The starting design was an antibody Fv set against a helix-turn-helix transcriptional regulator from Paenibacillaceae. All structures and binding outcomes described here were computed rather than measured.

Target sequence: MKRELLRQLREASGNRPEIAPKLGISVIHLRKLENGDVNPSATLMFKMSKFFCRAPEELFPDVIDSIN

Starting design: VH: EVQLVESGGGLVQPGGSLRLSCAASGFSVSSIAMHWVRQAPGKGLEWVAATSASSGWVTYADSVKGRFTISADTSKNTAYLQMNSLRAEDTAVYYCARGLTLTLPGFAYWGQGTLVTVSS VL: DIQMTQSPSSLSASVGDRVTITCRASQSILNLLAWYQQKPGKAPKLLIYSASSLQSGVPSRFSGSRSGTDFTLTISSLQPEDFATYYCQQSPRGYTFGQGTKVEIK

Residues were numbered sequentially along each chain, not by an antibody scheme. VH Ser52, Ser54 and Ser55 in CDR-H2 hydrogen-bonded to target Glu57, while VH Trp57 covered target Cys53 through Pro56. CDR-H3 lay against target Leu5, Glu57 and Glu58, and CDR-L1 met the helix bearing target Gln8, Glu11 and Ala12. CDR-L3 touched target Ala12 and formed hydrogen bonds with target Arg54 and the Phe51 backbone.

Applied to the starting design, VL Ser91 to Gln was predicted to be binding-neutral. This CDR-L3 residue bonded to target Arg54 through its backbone both before and after, which probably explained why the side chain mattered little. The starting design remained the current lead.

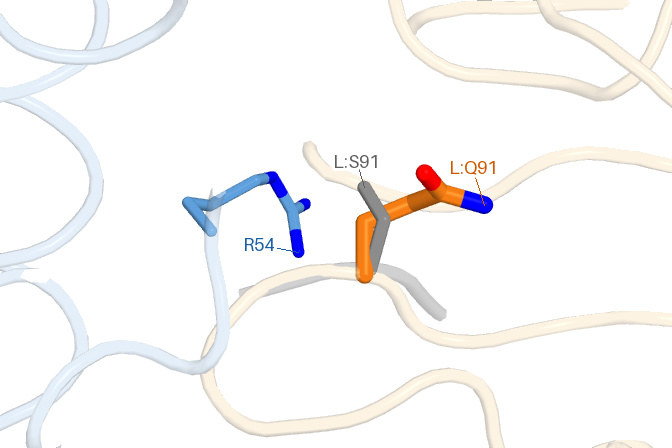
VL Ser91 to Gln beside target Arg54, with the old side chain in gray, the new one in orange and the target residue in blue. The close-ups each come from a single predicted structure, whose polar contacts are dashed; the text goes by what most predictions agree on, which may be fewer bonds.

The next swap modeled was VL Pro92 to Val, and it appeared to enhance binding greatly. Proline had rested on target Ala12, whereas valine reached both Leu9 and Ala12, suggesting that its branched, nonpolar side chain fitted this hydrophobic helix face better. Hydrogen bonds also formed between VL Asn31 and target Gln8, and between the VH Ser55 backbone and target Glu57. This candidate became the current lead.

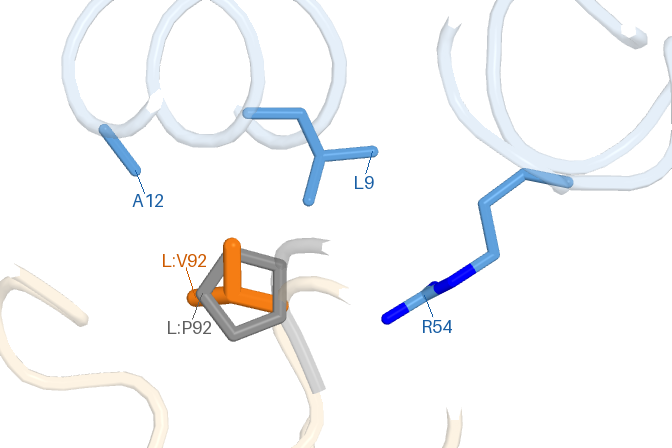
VL Pro92 to Val, with target Leu9, Ala12 and Arg54.

Together, VH Thr103 to Ile and VL Tyr95 to Phe reduced predicted binding. In CDR-H3, isoleucine only grazed target Leu5 and Glu58, against which threonine had packed. In CDR-L3, phenylalanine lay against target Arg54 but, lacking the hydroxyl, lost the hydrogen bond to it. Either loss could have been responsible, and neither swap was kept.

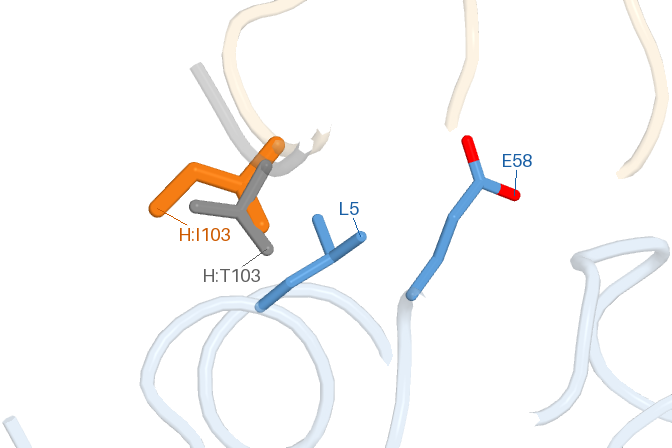
VH Thr103 to Ile, with target Leu5 and Glu58.

A candidate carrying VL Leu32 to Ser underperformed the current lead in modeled binding. The CDR-L1 leucine had leaned on target Gln8, but serine made no lasting contact, and nearby VL Leu30 also lost touch with that glutamine. A small polar side chain probably left this part of the helix poorly covered.

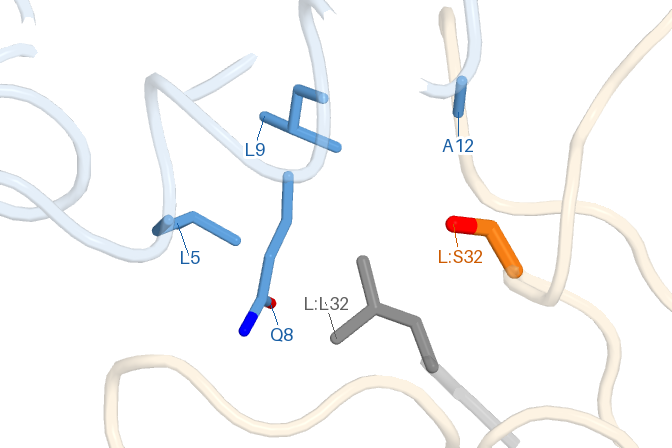
VL Leu32 to Ser, with target Leu5, Gln8, Leu9 and Ala12.

Introduced into the current lead, VH Ser55 to Arg was computed to disfavor binding. Serine had touched target Pro56 and bonded to Glu57 through both backbone and side chain. Arginine, despite a charge complementary to glutamate, found no stable partner and may have been too long for the site. The backbones of VH Ala53 and Ser54 picked up bonds to target Glu57, but VL Tyr95 lost its bond to target Arg54.

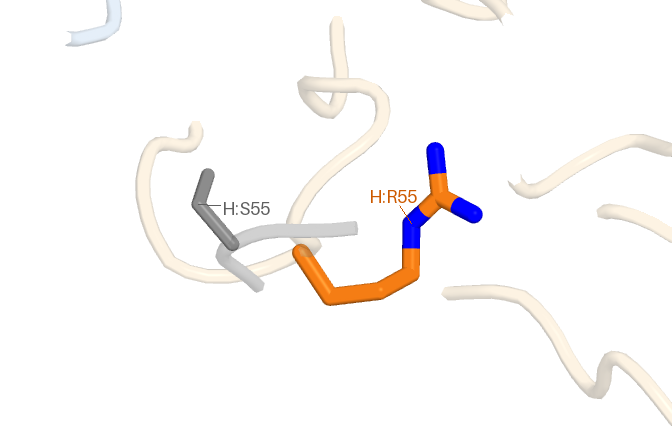
VH Ser55 to Arg, with the previous binder superimposed on the new pose.

When VL Val92 to Gln was modeled, it appeared to impair binding. Glutamine stayed on target Ala12 and added a hydrogen bond to Ser13, but gave up Leu9. VL Leu30, Asn31 and Leu32 all lost their contacts with target Gln8. The new polar bond seemed a poor exchange for close packing along the helix, and valine was retained.

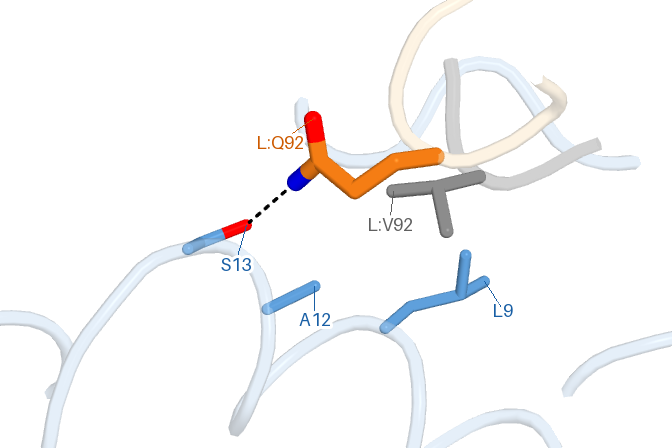
VL Val92 to Gln, with target Leu9, Ala12 and Ser13.

In combination, VL Leu30 to Phe and VL Leu32 to Phe did not appreciably alter predicted binding. Both leucines had contacted target Gln8. VL Phe30 now sat on target Ala12, and VL Phe32 spread across target Leu5, Gln8, Leu9 and Ala12. The broader coverage may have been offset by the loss of the two hydrogen bonds that had arrived with VL Val92. The current lead was unchanged.

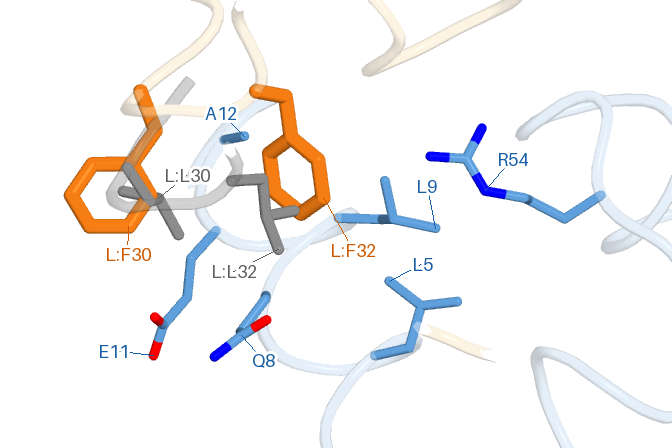
VL Leu30 to Phe and VL Leu32 to Phe, with target Leu5, Gln8, Leu9, Glu11, Ala12 and Arg54.

The candidate with VH Thr103 to Tyr and VL Leu32 to Arg fell short of the current lead in computed binding. Tyrosine kept threonine's contact with target Leu5 but not with Glu58. Arginine shifted from target Gln8 to the nonpolar Leu9 and Ala12, bringing its positive charge close to target Arg54. Repulsion was a plausible cause, although the effects of the two swaps could not be separated.

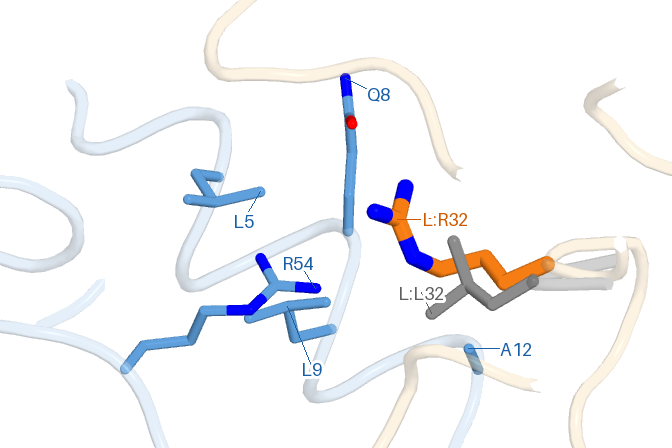
VL Leu32 to Arg near target Leu5, Gln8, Leu9, Ala12 and Arg54, with the previous binder superimposed on the new pose.

Applied to the current lead, VH Ser52 to Tyr was predicted to favor binding. Serine had engaged only target Glu57, whereas tyrosine gave up that hydrogen bond and lay across Ala55, Glu57 and Glu58. With neighboring VH serines still bonding to the glutamate, the ring's wider surface was probably worth more than another polar contact. This candidate, which also carried VL Val92, became the current lead.

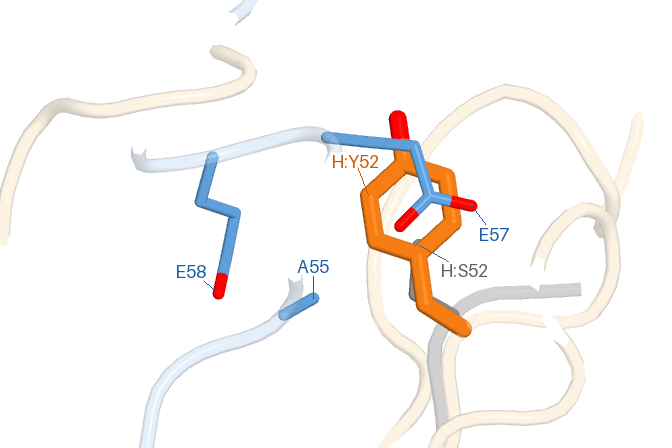
VH Ser52 to Tyr, with target Ala55, Glu57 and Glu58.

Modeled next were VL Ser28 to Asp and VL Tyr95 to Pro, which appeared to impair binding severely. VL residue 28 only brushed target Ala12 in either form. Proline, however, removed the tyrosine's hydrogen bond to target Arg54, offered no persistent contact in return and may have distorted CDR-L3. It was the likelier cause, though it was not tested alone.

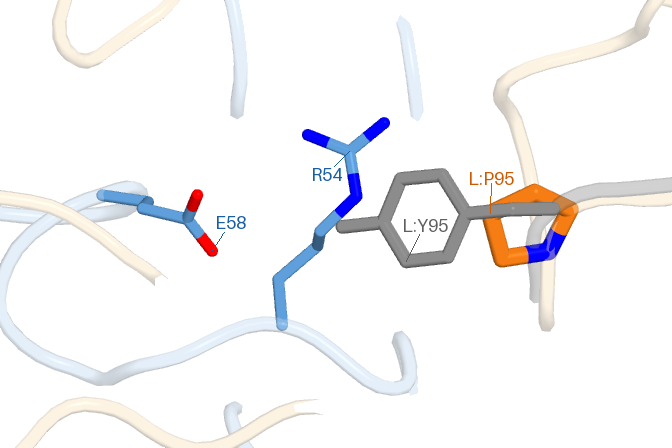
VL Tyr95 to Pro, with target Arg54 and Glu58.

In this binder, VL Arg93 to Asp sharply reduced predicted binding. Arginine had hydrogen-bonded to the backbone of target Phe51 and rested against Cys53, and aspartate held neither contact. Being short, negatively charged and without a side-chain donor, it presumably could neither reach nor satisfy that backbone site.

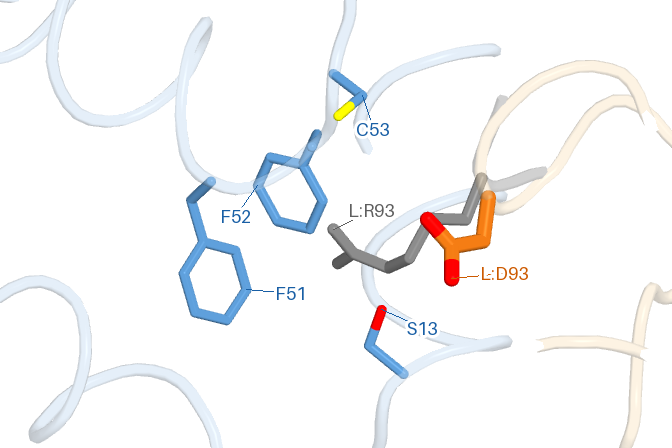
VL Arg93 to Asp, with target Ser13, Phe51, Phe52 and Cys53.

A candidate combining VH Thr103 to Gly with VL Leu32 to Gln was expected to bind less well than the current lead. Glycine traded packing against target Leu5 and Glu58 for a backbone hydrogen bond to Arg54. Glutamine merely skimmed the helix where leucine had packed, and VL Leu30 and Asn31 let go of target Gln8. Thinner packing at either site might have accounted for the decline.

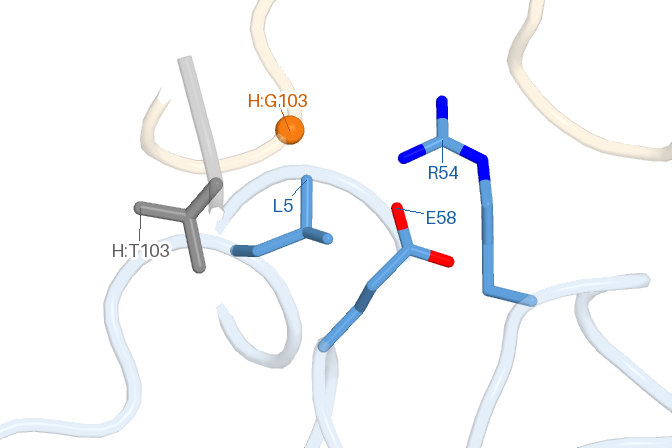
VH Thr103 to Gly, with target Leu5, Arg54 and Glu58.

Made together in the current lead, VL Leu30 to Ala and VL Ser91 to Gln favored binding in the prediction. Alanine kept target Gln8 and Ala12 while releasing Glu11, and glutamine preserved the backbone bond to target Arg54. VL Ser28 settled onto target Ala12, VL Asn31 switched to a backbone bond with target Gln8, and VH Thr103 reached target Pro61. The smaller residue may have let CDR-L1 sit closer, but the glutamine, though neutral in the starting design, could also have contributed here. Both swaps were carried forward.

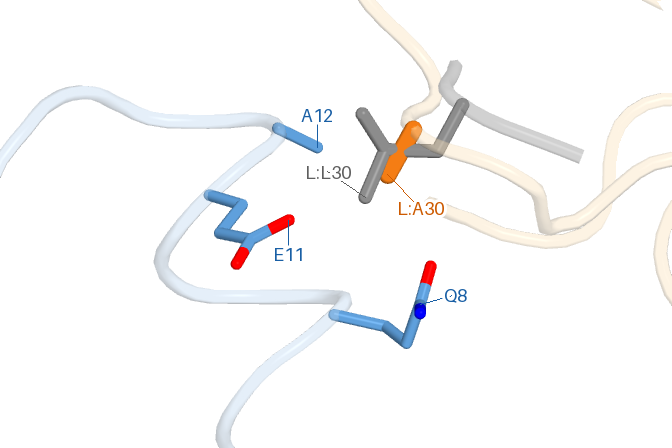
VL Leu30 to Ala, with target Gln8, Glu11 and Ala12.

Modeling VL Ser28 to Phe with VL Asn31 to His suggested that binding was essentially unaffected. Phenylalanine contacted target Glu11 in place of Ala12, and histidine kept the backbone bond to target Gln8, which needed no particular side chain. An added bond from VL Gln27 to the target Ala12 backbone brought no evident benefit, and the pair was not adopted.

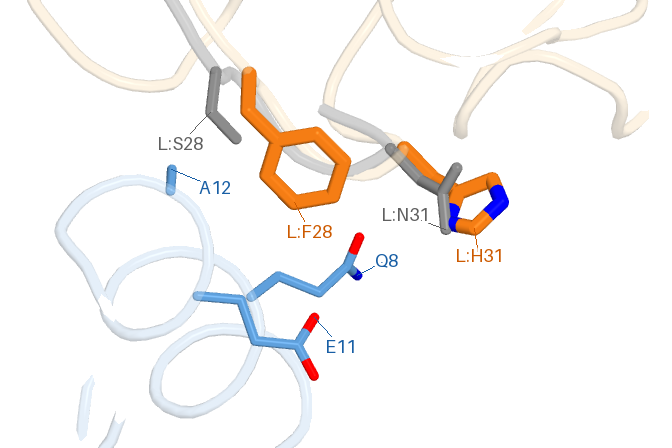
VL Ser28 to Phe and VL Asn31 to His, with target Gln8, Glu11 and Ala12.

The pairing of VH Trp57 to Gln with VH Leu102 to Tyr lowered computed binding. Tryptophan had covered target Cys53, Arg54 and Ala55, whereas glutamine packed only against Ala55, although it bonded to that residue's backbone and to target Ser49. Tyrosine replaced leucine's packing against target Glu58 and Pro61 with glancing contacts. Lost packing at one or both positions probably outweighed the new hydrogen bonds.

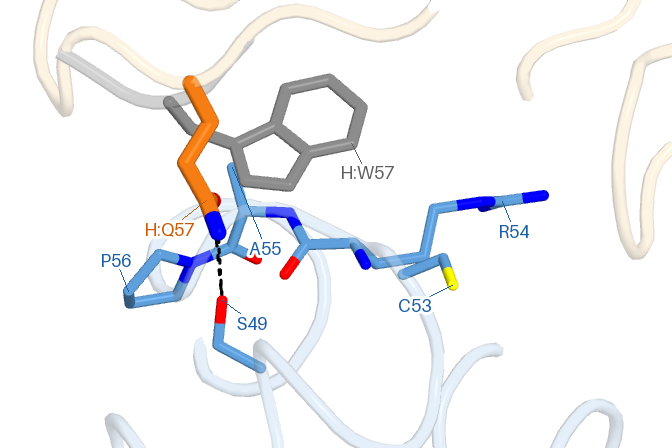
VH Trp57 to Gln, with target Ser49, Cys53, Arg54, Ala55 and Pro56.

The best design overall carried VH Ser52 to Tyr, VL Leu30 to Ala, VL Ser91 to Gln and VL Pro92 to Val. It was predicted to bind far better than the starting design, and its interface was modeled with confidence.

Final design: VH: EVQLVESGGGLVQPGGSLRLSCAASGFSVSSIAMHWVRQAPGKGLEWVAATYASSGWVTYADSVKGRFTISADTSKNTAYLQMNSLRAEDTAVYYCARGLTLTLPGFAYWGQGTLVTVSS VL: DIQMTQSPSSLSASVGDRVTITCRASQSIANLLAWYQQKPGKAPKLLIYSASSLQSGVPSRFSGSRSGTDFTLTISSLQPEDFATYYCQQQVRGYTFGQGTKVEIK

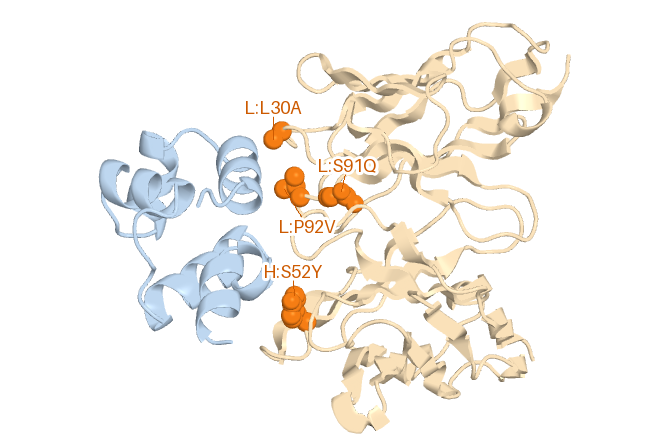
The final complex, with the target in pale blue, the binder in pale orange and the side chains that differ from the start as orange spheres.

On the target helix from Leu5 to Ala12, the predictions favored close nonpolar packing: valine at VL 92 and a sizable hydrophobic residue at VL 32, with alanine at VL 30 helping when paired with glutamine at VL 91. From target Phe51 to Arg54, they favored long side chains capable of hydrogen bonding, namely VL Arg93 and probably VL Tyr95. Around target Glu57, they preferred an aromatic ring at VH 52 and a small polar serine at VH 55. VH Trp57, Leu102 and Thr103 seemed worth keeping, although each was changed only alongside another swap. VL 31 and 91, which bonded through the backbone, tolerated the replacements tried.

The predictions argued against aspartate at VL 93, arginine at VH 55 and serine at VL 32 and, less certainly, against proline at VL 95 or added positive charge near target Arg54. They also repeatedly disfavored candidates that gained a hydrogen bond at the expense of packing.